# Reading a minibinder's interface with a Cucurbita protein

The starting design is a 75-residue minibinder whose first strand pairs with a target strand, backbone to backbone, while a helix and further strands add side-chain contacts. Its target is the basic form of pathogenesis-related protein 1-like, from Cucurbita.

Target sequence: MATFIFLLALIKAQNTPGDYLALHNRARAEVSVGPMQWSNTVAVYAQAYEEKRKGDCAMIHSTGPYGENITAGYYPEFFRADAVKLWANEKPLYDHAYNKCVGGKCGHYTQMVWRSSVRLGCARMPCKANSQFVVCNYDPPSNYIGEKPYDSWVV

Starting binder: RLIVSSPTRHIRGRKDPNEPPRARLIVTVTEPDDVPEALREIRAFRRNARPGSAVELRVASDEILRRLLDGLAAQ

Modelled complex:
Amino acid sequence: MATFIFLLALIKAQNTPGDYLALHNRARAEVSVGPMQWSNTVAVYAQAYEEKRKGDCAMIHSTGPYGENITAGYYPEFFRADAVKLWANEKPLYDHAYNKCVGGKCGHYTQMVWRSSVRLGCARMPCKANSQFVVCNYDPPSNYIGEKPYDSWVV
Amino acid sequence: RLIVSSPTRHIRGRKDPNEPPRARLIVTVTEPDDVPEALREIRAFRRNARPGSAVELRVASDEILRRLLDGLAAQ
Repeated sequence: MATFIFLLALIKAQNTPGDYLALHNRARAEVSVGPMQWSNTVAVYAQAYEEKRKGDCAMIHSTGPYGENITAGYYPEFFRADAVKLWANEKPLYDHAYNKCVGGKCGHYTQMVWRSSVRLGCARMPCKANSQFVVCNYDPPSNYIGEKPYDSWVV
Repeated sequence: RLIVSSPTRHIRGRKDPNEPPRARLIVTVTEPDDVPEALREIRAFRRNARPGSAVELRVASDEILRRLLDGLAAQ
């Protein structure tokens, strides 16, 4: 049935590695930063961390060797693309010339476009009764204080 | 609606695997009914926070902000 297959494809697309990666690589391309690759090792780490947060949705970062973005949406229709889009939408707050966030925090965005972070792994899991927890991990680590996520182009 | 987000931040050359990462918490609250859960999340974050960690509130109304601030001050 075409309708049933279409519904399954929509569900899978919202939870696949390709959707996380595509949104990151779109943001990176906008500032001429090379694409990330999906890493099953990093994704397994992200999945294991999701299991630890399943009961509480707690906004606690893992203590592993990666950069990390976490988001909890306290409603059941909060999907992975919603989290990554929220992170990417911080771009207008980032002032590259001065390496500062202006008008709000932008650290999710700078992590997405961190040039030296080249491996991505993400997971999403329901937590508590009606909430969704999304984590992405970045290898090598990112968001070093005082450093720019990418160099400017000078033509 | 309630959305809570946090990115990691690092200091280059610092390697203490038992020390939690520096972090910022962004809390978006659009409904007054979400204030109690938002307070629980902010309090949990603060219990594990390092110096240099921060909470940013993004609220839909002054009433939501006032309730959040009152709830945080009561602790």

All structures and binding effects here come from computation, not measurement. Each round makes replacements in the best binder so far, called the incumbent, and is judged against it.

## Round 1

Binder Glu37, in the first helix, rests against target Tyr74. Should you expect arginine in its place to boost binding?

Prediction: No, expect a decline. The variant cannot be placed reliably on the target, so contacts offer no explanation. The starting design stays.

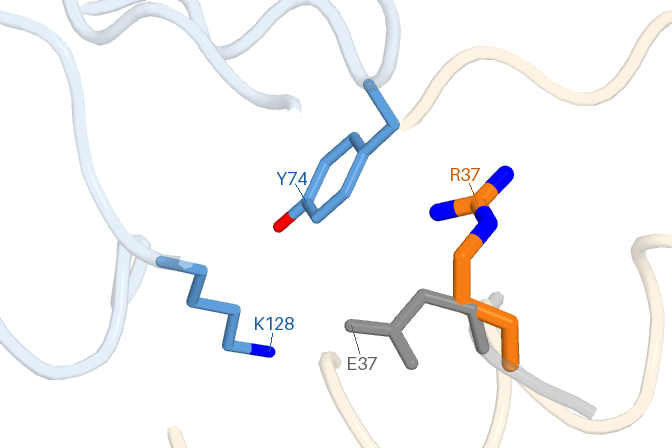
Arginine (orange) in place of Glu37 (gray), overlaid on the earlier pose, with target Tyr74 and Lys128 (blue). Only one of the repeated predictions is pictured each time, with dashes for its possible hydrogen bonds; the text counts only contacts that most of the models share.

## Round 2

Binder Arg1 touches target Tyr75. Evaluate methionine in its place: better binder, worse binder, or equivalent?

Prediction: Better binder, and the new incumbent. Met1 keeps that contact, and its nonpolar chain may suit the aromatic ring. Binder Val4 also trades target Tyr74 for Ala72, and binder Asn48 reaches target Ile60.

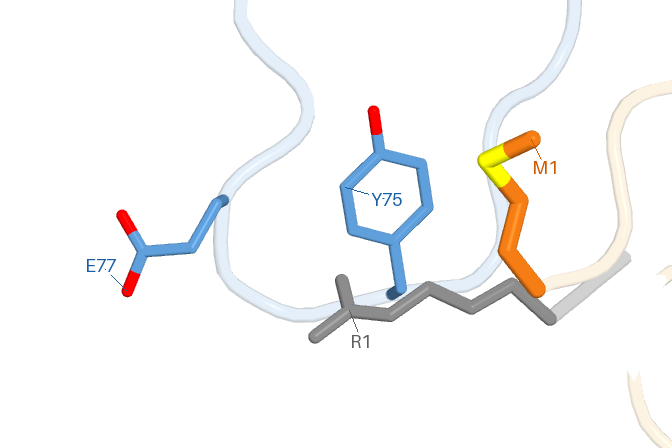
Methionine in place of Arg1, with target Tyr75 and Glu77.

## Round 3

From the helix, binder Glu41 touches and hydrogen-bonds to target Tyr74. Would binding be better or worse with histidine in its place?

Prediction: Far better, and it is carried forward. His41 keeps both interactions, while binder Glu37 gains a hydrogen bond to target Tyr74, and binder Arg40 to the backbone of target Asp56. Removing a negative charge near that aspartate may help the helix settle.

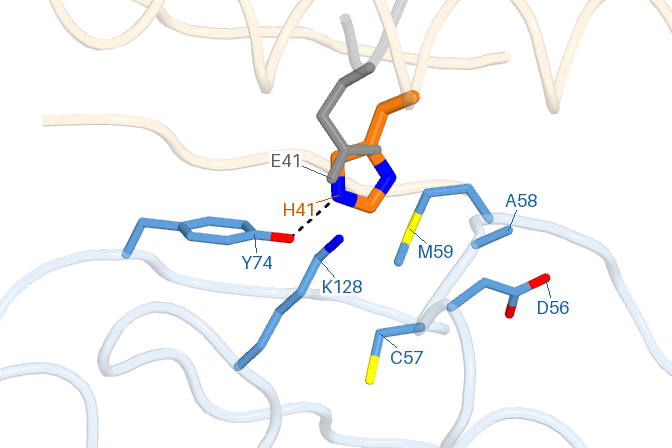
Histidine in place of Glu41, with target Asp56, Met59, Tyr74 and Lys128.

## Round 4

Binder Ser5, in the first strand, hydrogen-bonds to target Thr71. Which direction does binding move with isoleucine in its place?

Prediction: Steeply downward. Ile5 presses against target Thr71 and His108, the hydrogen bond disappears, and the pose shifts. The lost hydroxyl probably matters.

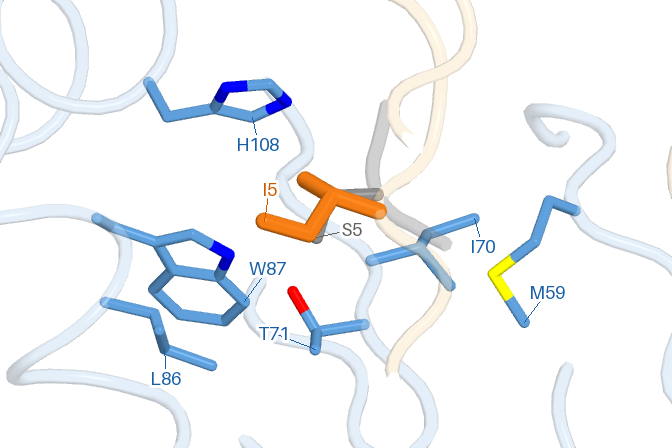
Isoleucine in place of Ser5, with target Ile70, Thr71 and His108.

## Round 5

Further along that strand, binder Pro7 lies against target Gly107 and His108. Up, down, or flat: binding with glutamine in its place?

Prediction: Flat, so proline stays. Gln7 keeps those contacts, and its backbone takes over a hydrogen bond to target His61 from binder Ser6, plausibly an even trade.

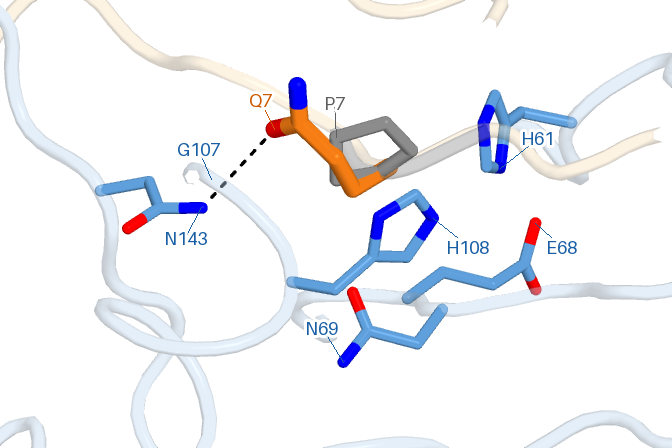
Glutamine in place of Pro7, with target His61, Gly107 and His108.

## Round 6

Binder Arg9, on the first strand, touches target Ile145; binder Arg40, on the helix, hydrogen-bonds to the target's Asp56 backbone near Lys128. Would aspartate in place of Arg9, plus alanine in place of Arg40, hurt binding?

Prediction: Yes, the pair is expected to hurt. Asp9 touches target Asn143 and Ile145, while Ala40 makes no lasting contact. The lost hydrogen bond may contribute, but neither replacement can be singled out.

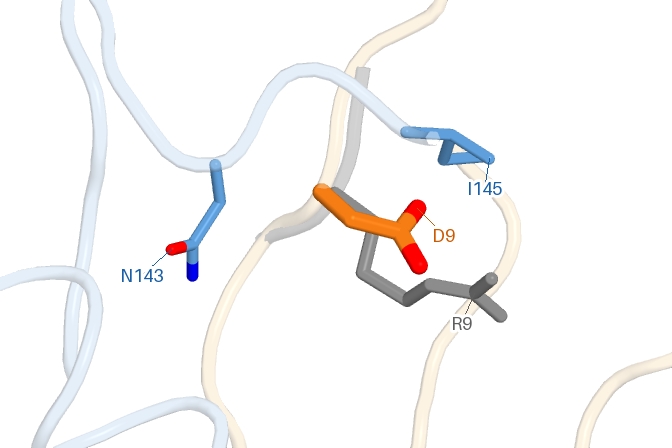
Aspartate in place of Arg9, with target Asn143 and Ile145.

## Round 7

Binder Ile26, in the second strand, leans on target Lys105. Should you expect valine in its place to boost binding?

Prediction: No, expect no change. Val26 still reaches the lysine, so the extra carbon seems dispensable. The incumbent stands.

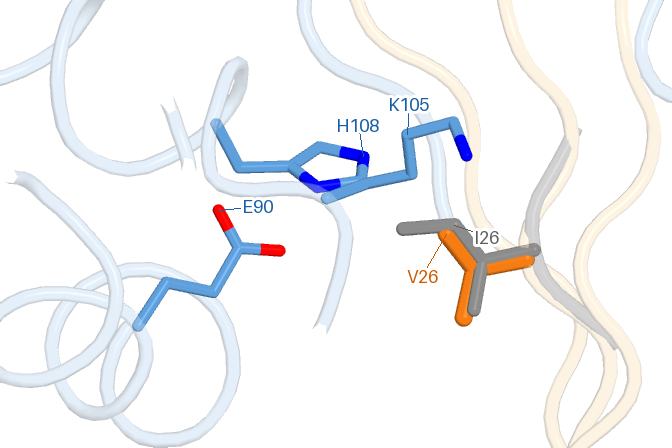
Valine in place of Ile26, with target Glu90, Lys105 and His108.

## Round 8

Next door, binder Leu25 nestles against target Met59. Evaluate tryptophan in its place: better binder, worse binder, or equivalent?

Prediction: A much worse binder. Trp25 only grazes target Met59 and Lys105, and binder Arg40 loses its bond to target Asp56. The ring is probably too bulky to fit as leucine does.

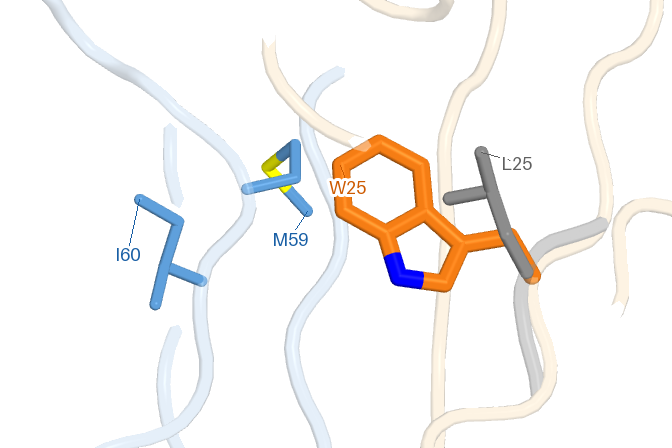
Tryptophan in place of Leu25, with target Met59 and Ile60.

## Round 9

Arg12, in a binder loop, lies against the target's Tyr144 and forms a salt bridge with its Glu147. Would binding be better or worse with isoleucine in place of Arg12?

Prediction: Worse, apparently. Ile12 loses both interactions and merely brushes target Ile145, suggesting that reach and positive charge matter here.

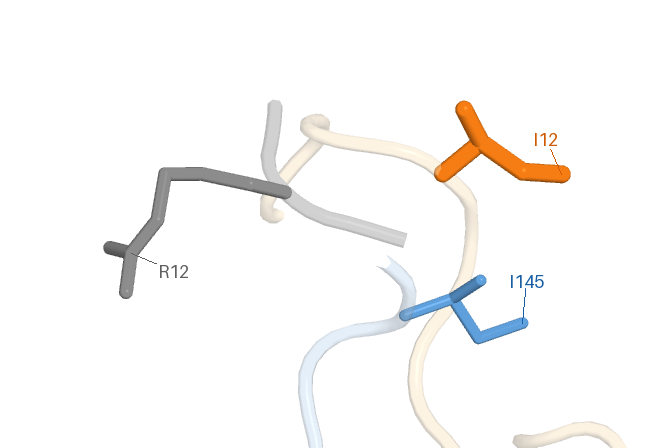
Isoleucine in place of Arg12, with target Ile145 and the old binder overlaid on the new pose.

## Round 10

Binder Phe45, in the helix, lightly touches target Met59. Which direction does binding move with leucine in its place?

Prediction: Downward. Leu45 has no persistent target contact, and binder Val4 loses its packing against target Ala72. The larger ring may help support this patch.

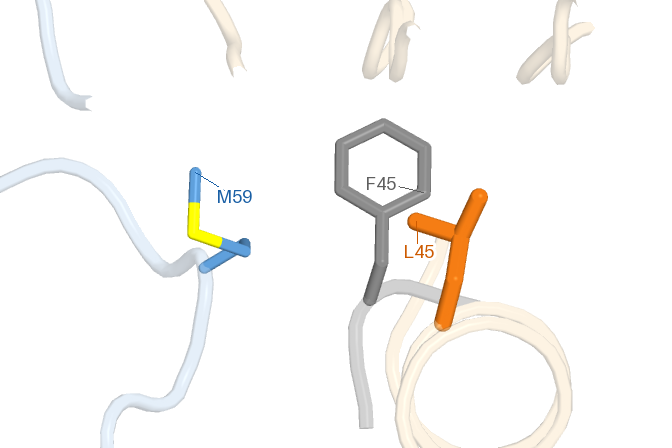
Leucine in place of Phe45, with target Met59.

## Round 11

On the binder's second strand, Arg22 skims target Ile145 and Arg24 sits against target Lys105. Up, down, or flat: binding with leucine in place of Arg22 and threonine in place of Arg24?

Prediction: Up, giving a new incumbent. Leu22 still skims the isoleucine, and Thr24 touches the lysine without bringing a like charge. Reduced repulsion is a plausible reason, though the credit belongs to the pair.

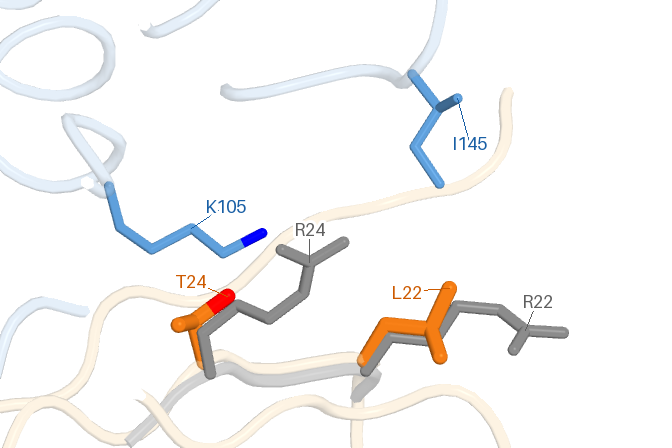
Threonine in place of Arg24 and leucine in place of Arg22, with target Lys105 and Ile145.

## Round 12

Glu19, in a binder loop, scarcely reaches target Thr63. Would serine in its place hurt how the binder sticks?

Prediction: No, likely no real effect. Ser19 is equally peripheral, which may be why. The incumbent is kept.

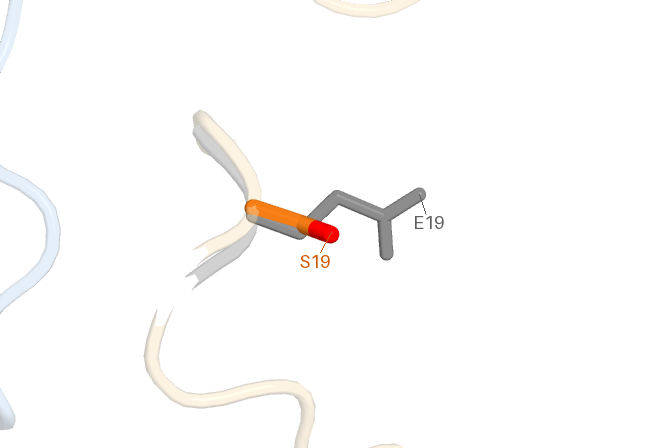
Serine in place of Glu19, with no target residue near enough to draw.

## Round 13

Binder Leu2, in the first strand, meets target Tyr74 through both packing and backbone pairing. Should you expect arginine in its place to boost binding?

Prediction: No, expect a large decline. Arg2 still touches the tyrosine and hydrogen-bonds to target Ser131, but the backbone bond is gone. The new bond seemingly cannot offset a loosened strand end.

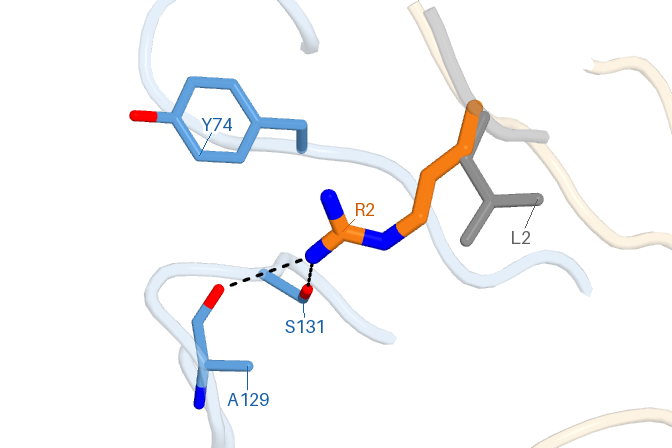
Arginine in place of Leu2, with target Tyr74, Ala129 and Ser131.

## Round 14

Binder Ser5 touches and hydrogen-bonds to target Thr71. Evaluate alanine in its place: better binder, worse binder, or equivalent?

Prediction: A far worse binder. Ala5 contacts target Met59 and Ile70, and its backbone bonds to target His108. The Thr71 bond vanishes, and binder Leu2 unpairs from target Tyr74. Since smaller and larger nonpolar residues both fare badly, the hydroxyl may keep the strand aligned.

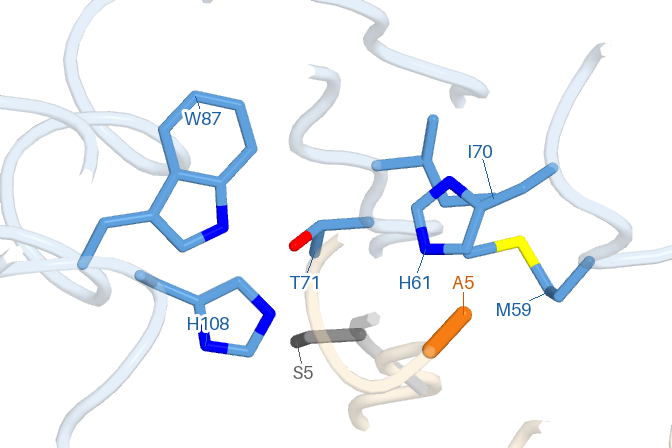
Alanine in place of Ser5, with target Met59, Ile70, Thr71 and His108.

## Round 15

Binder Arg40 hydrogen-bonds to the backbone of target Asp56. Would binding be better or worse with tyrosine in its place?

Prediction: Neither, it should be similar, and arginine stays. Tyr40 keeps the bond and rests against target Asp56 and Lys128. Donating a hydrogen bond may count for more than charge here.

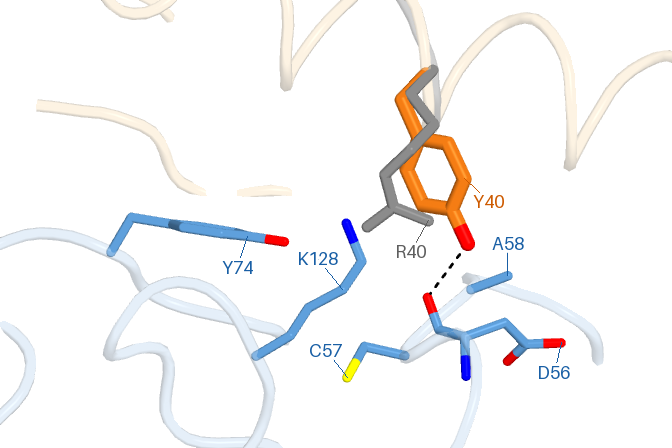
Tyrosine in place of Arg40, with target Asp56, Tyr74 and Lys128.

## Round 16

Binder Met1 touches target Tyr75, and binder Pro7 touches target Gly107 and His108. Which direction does binding move with arginine in place of Met1 and serine in place of Pro7?

Prediction: Nowhere; it stays flat, and the incumbent holds. Arg1 retains the tyrosine contact, while Ser7 leaves the glycine but adds a backbone hydrogen bond to the histidine. Given round 2, serine might offset losing methionine, but their effects cannot be separated.

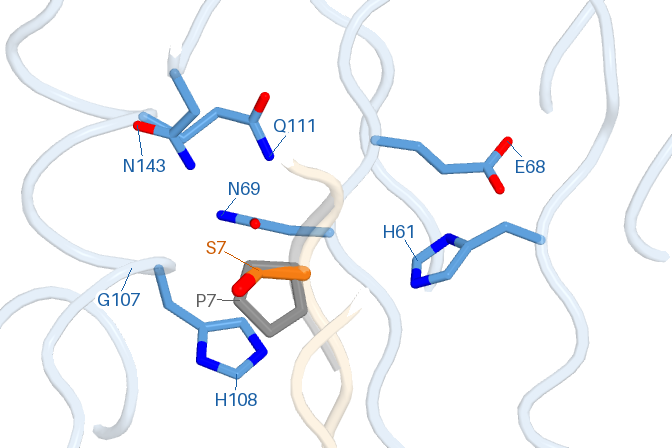
Serine in place of Pro7, with target His61, Gly107 and His108.

## Round 17

Binder Asn48, in the helix, contacts target Ile60. Up, down, or flat: binding with methionine in its place?

Prediction: Flat, so asparagine stays. Met48 makes the same contact, suggesting little preference for a nonpolar side chain here.

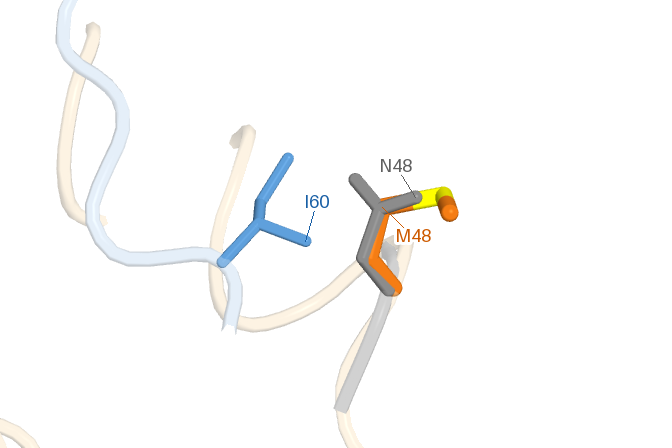
Methionine in place of Asn48, with target Ile60.

## What this target wants

The best design overall comes from round 11. It carries Met1, Leu22, Thr24 and His41, has a confidently modelled interface, and is predicted to bind far better than the start.

Final binder: MLIVSSPTRHIRGRKDPNEPPLATLIVTVTEPDDVPEALRHIRAFRRNARPGSAVELRVASDEILRRLLDGLAAQ

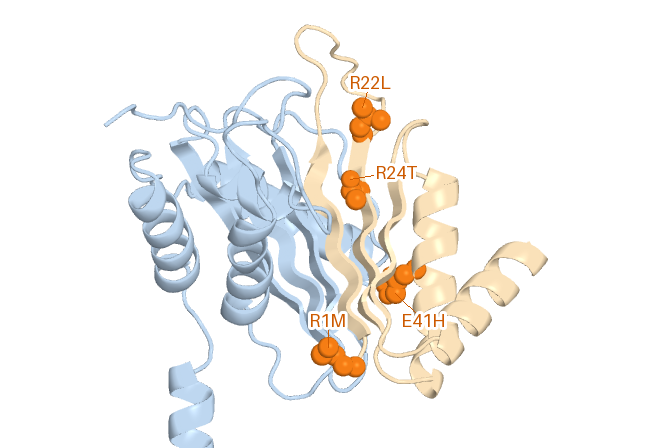
The final complex, with the target pale blue, the binder pale orange, and side chains that differ from the start as orange spheres.

The predictions favor an intact binder strand running along target Glu68 to Tyr74, paired through binder Leu2, Val4, Ser6 and Thr8. They strongly prefer nonpolar leucine to arginine at position 2, and serine's small, hydrogen-bonding side chain at 5.

Elsewhere on the binder, they favor histidine over glutamate at 41, arginine at 12 facing target Glu147, and leucine at 25 with aromatic phenylalanine at 45 beside target Met59. Methionine at 1 is favored, as is the uncharged pair at 22 and 24, and a hydrogen-bond donor appears to suit 40. Positions 7, 19, 26 and 48 tolerate the alternatives tried.

The predictions argue against removing the hydroxyl at binder position 5, crowding 25 with tryptophan, giving up the salt bridge at 12, or placing arginine at 2 or 37.